# Antibody Fv design against the FAD assembly factor SdhE

A phenylalanine at the end of a helix, just ahead of a short acidic loop, marks this site on the bacterial FAD assembly factor SdhE. The binder is an antibody Fv. All structures and outcomes here are computed predictions of the interface, and none is a measurement.

Target sequence: MESLSTFKKRLLYQSQHRGMREMDFLLGAFGERIQRMPRSELKEFEFLLSFSDQTLYSLFFDEGPLPEGVSKSLVKEVLTFKKM

Starting design: VH: QVQLKESGPGLVAPSQSLSITCTVSGFSYTGKQAHWVRQPPGKGLEWLGVIYARGLKYYNSALMSRVSISKDNSKSQVFLKMKSLQTDDTAMYYCARLPSPYSDGGKGEMYWGQGTSVTVSS VL: QAVVTQESALTTSPGETVTLTCRSSTGADIATYYRNWVQEKPDHLFTGLIGGKGNRIPGVPARFSGSLIGDKAALTITGAQTEDEAIYFCALNTARYMVFGGGTKLTVL

Backbone model:
Amino acid sequence: MESLSTFKKRLLYQSQHRGMREMDFLLGAFGERIQRMPRSELKEFEFLLSFSDQTLYSLFFDEGPLPEGVSKSLVKEVLTFKKM
Amino acid sequence: QVQLKESGPGLVAPSQSLSITCTVSGFSYTGKQAHWVRQPPGKGLEWLGVIYARGLKYYNSALMSRVSISKDNSKSQVFLKMKSLQTDDTAMYYCARLPSPYSDGGKGEMYWGQGTSVTVSS
Amino acid sequence: QAVVTQESALTTSPGETVTLTCRSSTGADIATYYRNWVQEKPDHLFTGLIGGKGNRIPGVPARFSGSLIGDKAALTITGAQTEDEAIYFCALNTARYMVFGGGTKLTVL
Repeated sequence: MESLSTFKKRLLYQSQHRGMREMDFLLGAFGERIQRMPRSELKEFEFLLSFSDQTLYSLFFDEGPLPEGVSKSLVKEVLTFKKM
Repeated sequence: QVQLKESGPGLVAPSQSLSITCTVSGFSYTGKQAHWVRQPPGKGLEWLGVIYARGLKYYNSALMSRVSISKDNSKSQVFLKMKSLQTDDTAMYYCARLPSPYSDGGKGEMYWGQGTSVTVSS
Repeated sequence: QAVVTQESALTTSPGETVTLTCRSSTGADIATYYRNWVQEKPDHLFTGLIGGKGNRIPGVPARFSGSLIGDKAALTITGAQTEDEAIYFCALNTARYMVFGGGTKLTVL
């Protein structure tokens, strides 16, 4: 099983290196919250990150539907996240 | 034809607040990004902020404590609010609507409003 | 904060090809961002010309095209016309902010 520290590092890297600027900014900034997440929330974030940039752009910037299995509360957190 | 029309107060006293409404008219239009831009007299364009279709908002960092953008999709309206106006906030204020890069391949139309003049003076 | 730089003025003649350029202070990043081109005519009449992916906005004459040349965004007018005399703004769009260049005054003599 992947250690919590290794899991957090991997997800931070993945959230910051998608290659699409809208996603790198939005998910990369939110990814800084990863350090305070329990494993269950990290698994939800990992699942969110598994979707294509096109699907995630539609979800967060357009009025696209919530993909099956994606946490509504996580999506809301990403949409309302303010980096202090 | 799709048109954007800004409606604002014209004259505002210093330290007061500004509210401007951008209304889309013509056919049903689902513009994906709504931007606010201003042009002070004799100067270039200054970006104020954006609201995306899903409600994400970003503001010019120099102005973000004073600027708020919101929308009402049922009325095809986007709103700009600014507080604590000073004389150097005198400008033409424009809304502009840009398409999503992923819906219709990013080929949608970009529209600019005609602008509304705001003068901040005692 | 990025600074977007454009030629202050260019002069061309009817029928000639002219290229306006747009450069970001952040250097080679111009290619990774959306680059919009907007025309200003009297009195404060703004018209979008080129969308963020280099696409010509519908209704814009075919003589206008957007491209990248090295580390610069470019607006090319192939066969300039007298009505193309205007101020042209380049905008760098980074998803979280937009920065306009100072504008290029194009004179068509």

Binder residues carry H: or L: for the heavy or light chain, and residues without a prefix belong to the target. Numbering runs sequentially along each chain and follows no antibody scheme.

At the start, that phenylalanine, F61, meets H:Y52, H:A53 and H:L56 of CDR-H2, while H:R54 reaches the loop beyond it. CDR-H3 lies against M20, Q54 and Y57, and the light chain faces R21, E22 and F25. Each round applies swaps to the best design so far, called the reference, and is judged against it.

Round 1. L:Y34D/L:N93G is predicted to boost binding. In CDR-L1, L:Y34 lay against E22 and hydrogen-bonded to it. The aspartate gives up that bond and puts a negative charge near the glutamate, which would normally be a cost. Position L:93 in CDR-L3 makes no lasting contact with either side chain. The gains appear nearby, where L:T32 now hydrogen-bonds to R21 and L:T94 rests against it. A smaller side chain and a flexible glycine may let the loops settle around R21, though the two effects cannot be separated. This design becomes the reference.

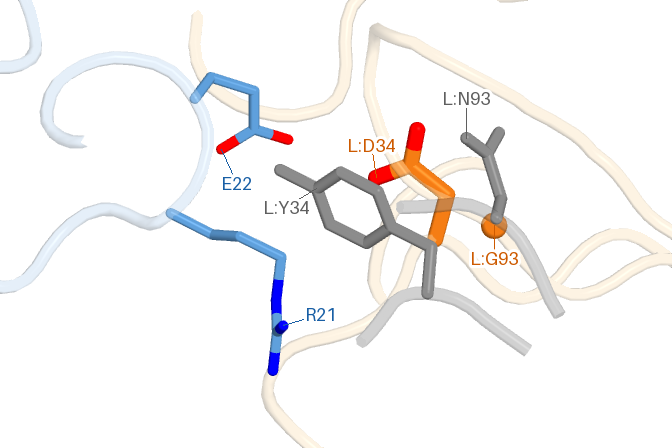
L:Y34D/L:N93G near R21 and E22, with old side chains in gray, new ones in orange and target residues in blue. Here and below, any dashes link polar atoms that lie close in one sampled model; only those that persist from model to model count as bonds in the text.

Round 2. H:Y102H/L:R96P outperforms the reference in silico. At H:102 in CDR-H3, histidine keeps the tyrosine's contacts with M20, E22 and Y57, including a hydrogen bond to E22. Proline at L:96 in CDR-L3 lies against F25, as the arginine did. H:S100 gains a hydrogen bond to Y57 and L:Y97 reaches F25, while H:R54, L:T94 and L:A95 lose packing against L59, R21 and F61, respectively. Proline may help by stiffening the loop and offering F25 an uncharged surface, but neither swap is tested alone. Both are carried forward.

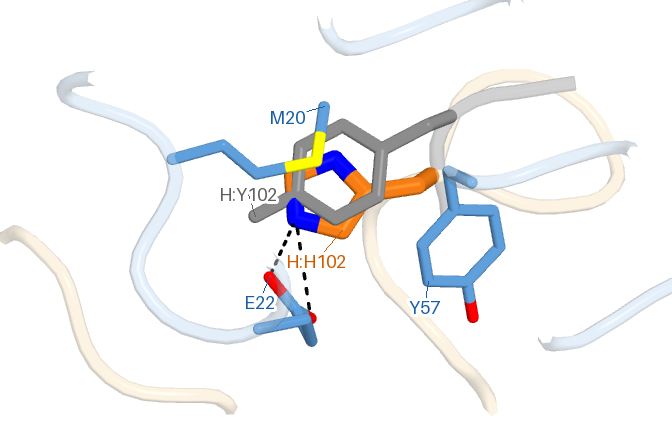
H:Y102H beside M20, E22 and Y57.

Round 3. H:Y52S/H:R54Y/H:S100M is expected to reduce affinity sharply. The complex can no longer be placed reliably, so only the old contacts can be read. H:Y52 covered F61, H:S100 hydrogen-bonded to Y57, and H:R54 bonded to the backbone of L59, D62, E63 and G64. Serine has no ring to offer F61, methionine lacks a hydroxyl, and tyrosine cannot reproduce arginine's fan of hydrogen-bond donors. Any of these could contribute, and the reference stands.

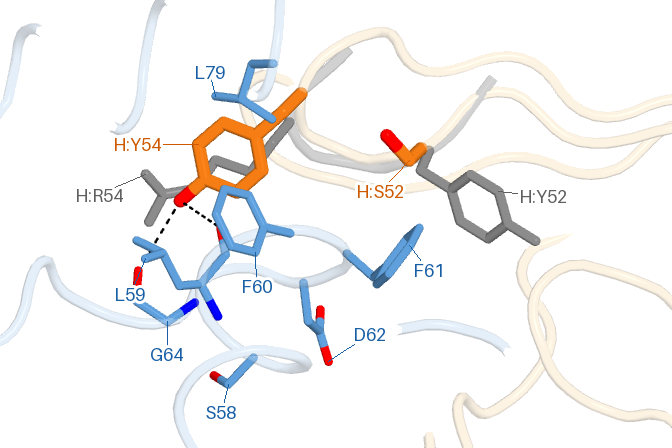
H:R54Y/H:Y52S with S58, L59, F60, F61, D62, G64 and L79.

Round 4. With H:R54D/H:H102Y, the design is predicted to bind far worse. Again no dependable binding pose emerges. Tyrosine at H:102 was compatible with earlier complexes, so suspicion falls on H:R54D. Aspartate is short, cannot donate hydrogen bonds to backbone carbonyls, and would bring negative charge toward D62 and E63. Neither swap is kept.

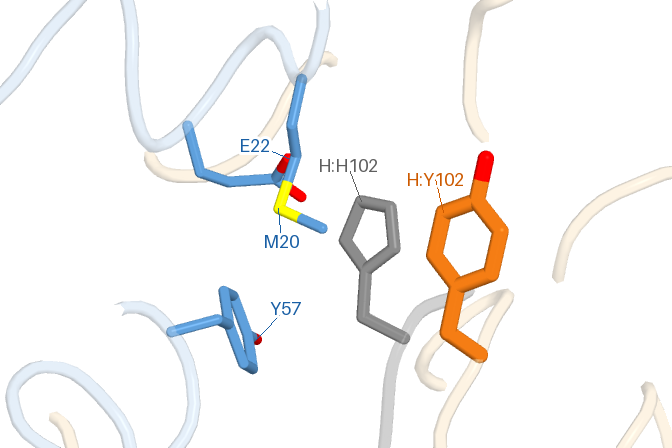
H:H102Y near M20, E22 and Y57, with the variant laid onto the earlier design's pose.

Round 5. H:L56A/L:Y33R/L:P96L underperforms by a wide margin in silico. H:L56 filled a hydrophobic patch formed by L26, F60, F61 and L79, whereas alanine only grazes L79. In CDR-L1, an arginine replaces a tyrosine that brushed R21, bringing two positive charges together. Leucine at L:96 still meets F25. Elsewhere, H:H102 loses its bond to E22 and H:Y58 leaves F25, although H:S100 finds D62. The vacated patch and the charge repulsion are both plausible causes, and the variant is dropped.

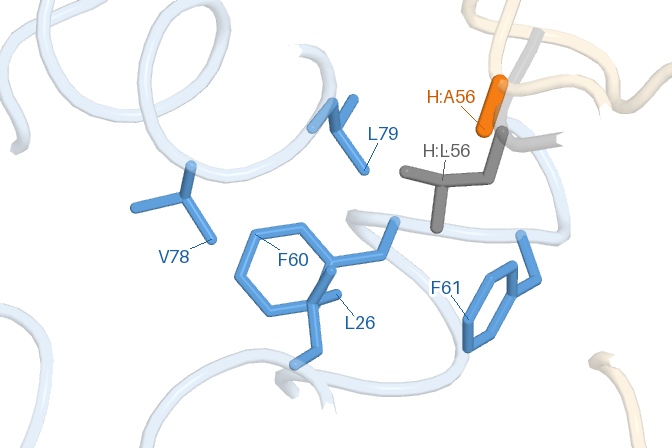
H:L56A among L26, F60, F61, V78 and L79.

Round 6. H:L56F/H:H102Y/L:P96Y is predicted to diminish binding greatly. Phenylalanine at H:56 is larger than leucine, yet it retains only L79, which suggests that a flat ring fits this patch poorly. Tyrosine at H:102 keeps M20 and Y57 but loses E22. Tyrosine at L:96 touches both E22 and F25, while L:Y97 slips off F25. The lost hydrophobic packing at H:56 is a likely contributor. The reference is unchanged.

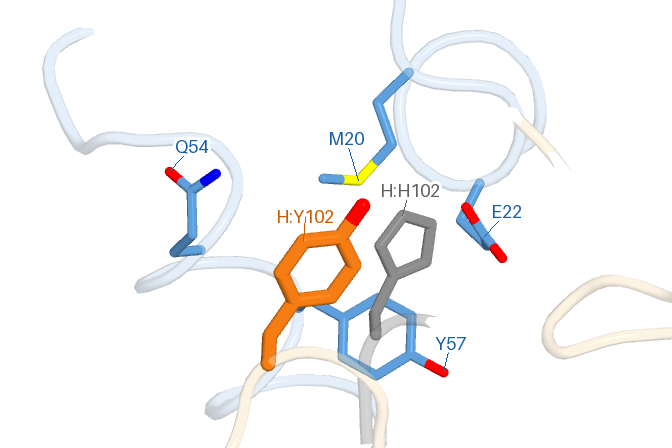
H:H102Y with M20, E22, Q54 and Y57.

Round 7. H:K32R/H:S100G is expected to reduce affinity. H:K32 in CDR-H1 had a marginal contact with D62, and arginine makes no consistent contact at all. Glycine at H:100 removes the hydroxyl that bonded to Y57 and leaves only a faint touch. That loss, or a looser CDR-H3, could account for the decline. Both swaps are discarded.

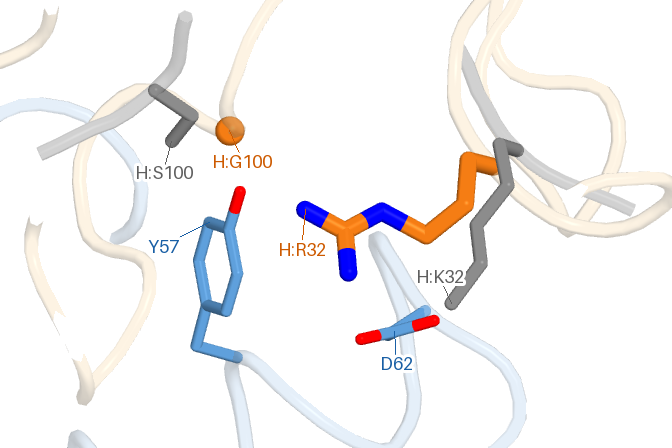
H:K32R/H:S100G near Y57 and D62.

Round 8. H:P101L/H:H102F is predicted to bind worse than the reference. Phenylalanine at H:102 gives up E22 and its hydrogen bond, keeps M20 and Y57, and adds D53 and Q54. Neither proline nor leucine at H:101 holds a stable contact here, so any effect of that swap is probably indirect, perhaps through the shape of CDR-H3. The pair is not kept.

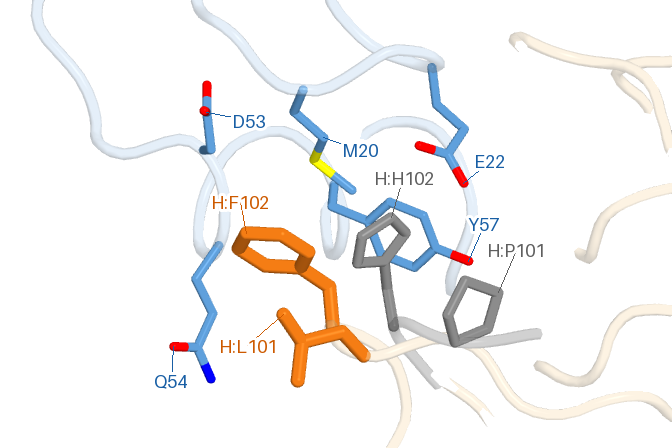
H:H102F/H:P101L with M20, E22, D53, Q54 and Y57.

Round 9. H:H102F/L:T94N/L:A95G is expected to enhance affinity. The phenylalanine makes the same contacts as in round 8, but H:P101 is retained and now lies against M20 and Y57. In CDR-L3, L:T94 only skimmed R21. Asparagine hydrogen-bonds to it, as an amide oxygen readily does with arginine, and rests against both R21 and F25. Glycine at L:95 loosens the alanine's contact with E22, which L:P96 now reaches, and H:Y58 loses F25. The contrast with round 8 suggests that H:P101L was harmful, that the light-chain swaps help, or both. This design is the new reference.

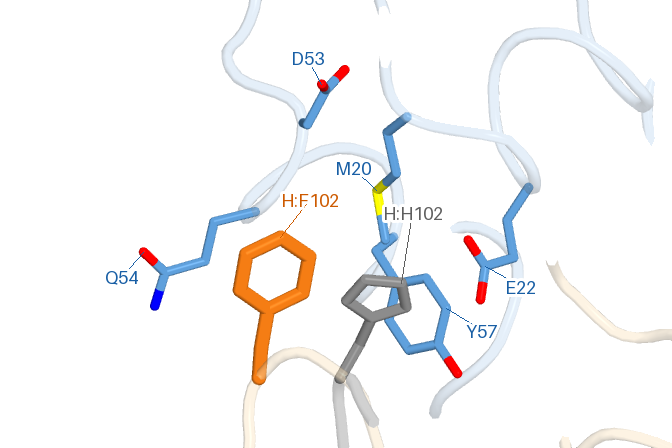
H:H102F against M20, E22, D53, Q54 and Y57.

Round 10. H:F102Y/L:P96I is predicted to diminish binding markedly. Tyrosine at H:102 holds M20 and Y57 but drops D53 and Q54. Isoleucine at L:96 keeps F25 and loses E22. Close by, L:N94 loses both its hydrogen bond to R21 and its contact with F25, as might happen if proline had been holding CDR-L3 in shape. H:P101 also leaves M20. The reference stays.

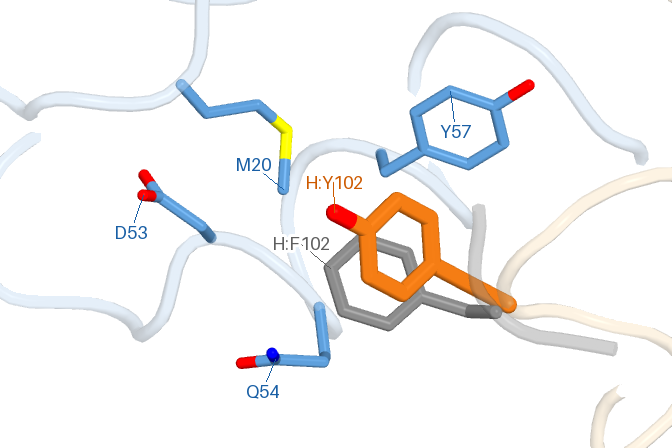
H:F102Y with M20, D53, Q54 and Y57.

Round 11. H:Y58F/H:S100T leaves predicted binding about the same. Phenylalanine at H:58 in CDR-H2 keeps the tyrosine's contact with F61 and adds K83, so the hydroxyl seems dispensable. Threonine at H:100 sits more closely against Y57 than serine did, while H:R54 loses its bond to the D62 backbone. With no net gain, the reference is retained.

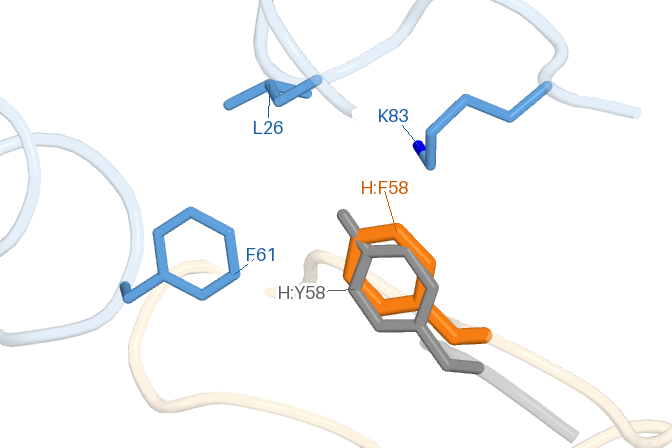
H:Y58F near L26, F61 and K83.

Round 12. H:T30K/L:Y33W performs on a par with the reference in silico. H:T30 in CDR-H1 only brushed E63, and lysine forms no lasting contact despite its opposite charge. Tryptophan at L:33 engages R21 less than tyrosine did. L:T32 also loses its hydrogen bond to R21, and L:N94 its packing there. The contacts do not explain why these losses cost so little. Neither swap is adopted.

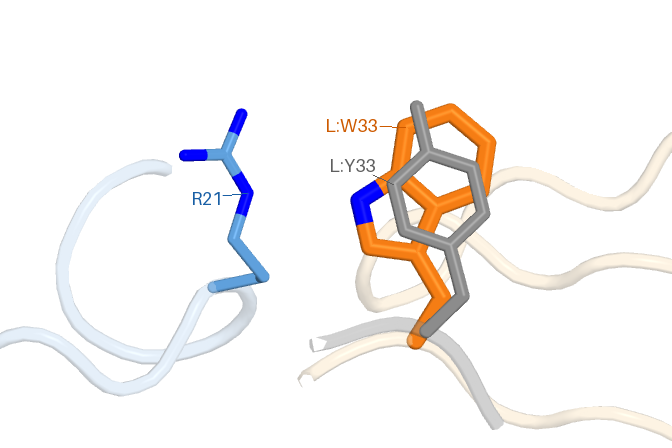
L:Y33W beside R21.

Round 13. For H:F102Y/L:T32D, the expected affinity is essentially unchanged. This time tyrosine at H:102 keeps all the phenylalanine's partners: M20, D53, Q54 and Y57. That points to L:P96I as the likelier cause of the loss in round 10. Aspartate at L:32 in CDR-L1 might have paired with R21, but it merely grazes the arginine and forfeits the threonine's hydrogen bond. The reference holds.

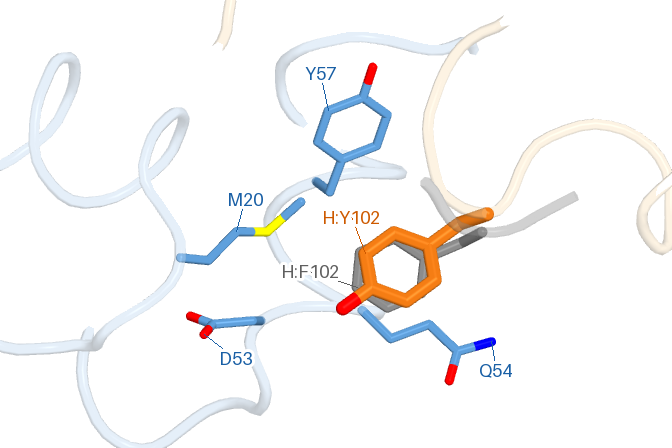
H:F102Y alongside M20, D53, Q54 and Y57.

Round 14. H:R54L/L:P96V is predicted to bind much worse. Leucine at H:54 still touches E63 and L79, but it loses F60, and its side chain cannot make the arginine's hydrogen bonds to the target backbone. Valine at L:96 repeats the pattern seen with isoleucine: it keeps F25 and loses E22, and L:N94 loses its R21 bond and its F25 contact. Both sides of the interface suffer, so neither swap can take all the blame. The variant is set aside.

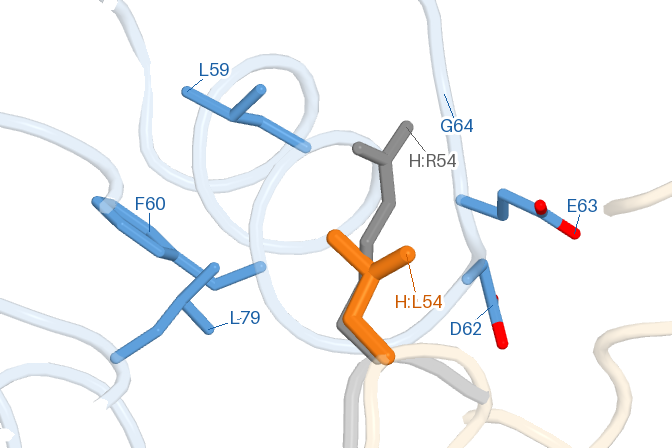
H:R54L with L59, F60, D62, E63, G64 and L79.

Round 15. H:Y58H/H:F102K/L:G95I underperforms heavily in silico. Lysine at H:102 forms a salt bridge with E22 and keeps M20 and Y57, but it leaves D53 and Q54. Histidine at H:58 moves from F61 to F25. Isoleucine at L:95 presses against R21, E22, F25 and F61, where glycine made only light contact. Meanwhile, H:R54 loses its bond to the L59 backbone and H:P101 loses M20. The added bulk may displace the binder, and an exposed salt bridge may repay little of the lost ring packing. None of these swaps is kept.

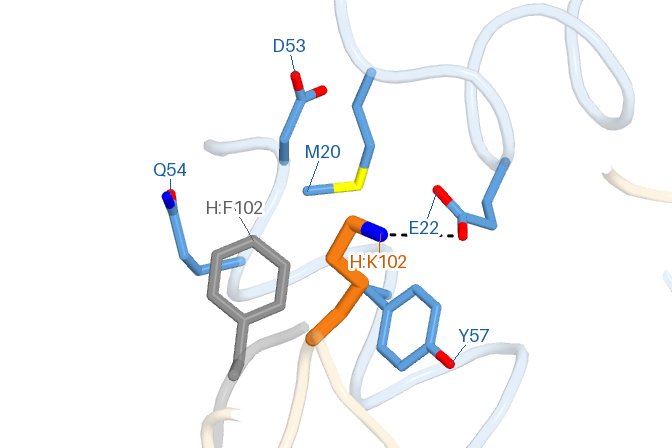
H:F102K with M20, E22, D53, Q54 and Y57.

Round 16. A large drop in affinity is expected for H:L56K/H:P101W. Lysine at H:56 keeps L26 and F61 and bonds to the F81 backbone, but it abandons F60 and L79 and brings a charge to a hydrophobic patch. Tryptophan at H:101 makes no stable contact, whereas proline lay against M20 and Y57. H:R54 also loses its D62 bond, and H:Y58 loses F61. Either swap could be costly, and the reference remains.

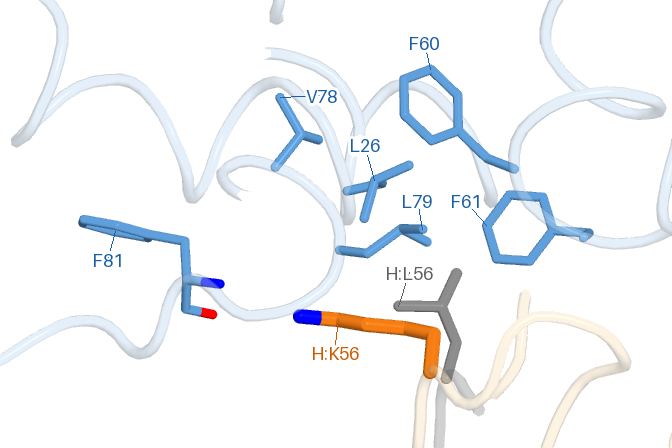
H:L56K among L26, F60, F61, V78, L79 and F81.

Round 17. H:R54K/H:F102W is predicted to bind about as well as the reference. Lysine at H:54 preserves the backbone hydrogen bonds to L59, D62 and G64, losing only that to E63, and still lies along F60 and L79. A long, positively charged donor therefore seems to be what this position needs. Tryptophan at H:102 keeps M20 and Y57 but loses D53 and Q54, and H:P101 comes away from the target. The larger ring brings no evident advantage, and the swaps are not adopted.

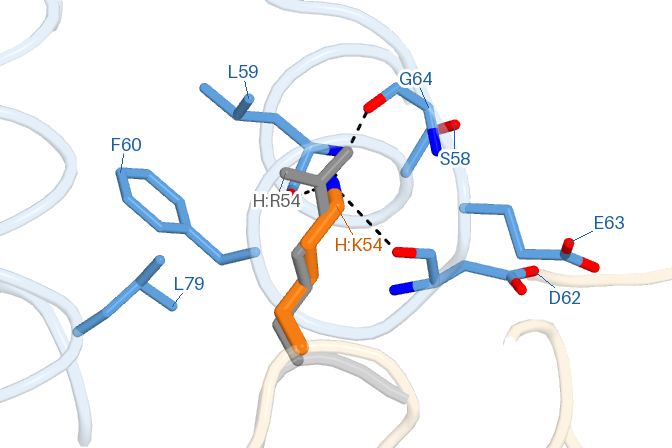
H:R54K with S58, L59, F60, D62, E63, G64 and L79.

The best design overall comes from round 9. It differs from the start by H:Y102F/L:Y34D/L:N93G/L:T94N/L:A95G/L:R96P. It is predicted to bind far better than the starting design, and its interface is modelled with confidence.

Final design: VH: QVQLKESGPGLVAPSQSLSITCTVSGFSYTGKQAHWVRQPPGKGLEWLGVIYARGLKYYNSALMSRVSISKDNSKSQVFLKMKSLQTDDTAMYYCARLPSPFSDGGKGEMYWGQGTSVTVSS VL: QAVVTQESALTTSPGETVTLTCRSSTGADIATYDRNWVQEKPDHLFTGLIGGKGNRIPGVPARFSGSLIGDKAALTITGAQTEDEAIYFCALGNGPYMVFGGGTKLTVL

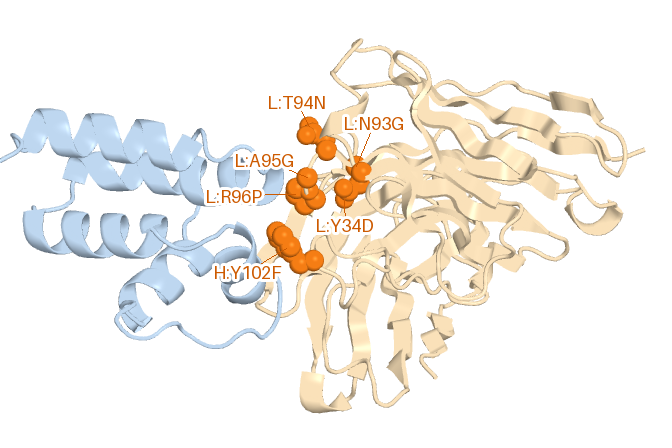
The whole final complex, with the target in pale blue, the binder in pale orange and side chains that differ from the start as orange spheres.

Because swaps always came in groups, the preferences at single positions are inferences. In CDR-H2, the predictions favor arginine or lysine at H:54 to bond with the target backbone from L59 to G64, and leucine at H:56 to fill the patch of L26, F60, F61 and L79. Aromatic rings at H:52 and H:58 cover F61. In CDR-H3, they favor proline at H:101 and an aromatic residue at H:102 against M20 and Y57, with serine or threonine at H:100. In the light chain, they favor asparagine at L:94 for R21, a small residue at L:95 and proline at L:96 against F25. L:D34 and L:G93 accompany these, though their separate value is unresolved.

The predictions disfavor an acidic, aliphatic or aromatic residue at H:54, a tiny, aromatic or charged one at H:56, and bulky replacements for the prolines at H:101 and L:96. Positive charge beside R21 is also suspect. Charges added opposite E22, E63 or R21 brought no predicted gain in the combinations tried, so close nonpolar fit and well-placed hydrogen bonds look like the better guide for this target.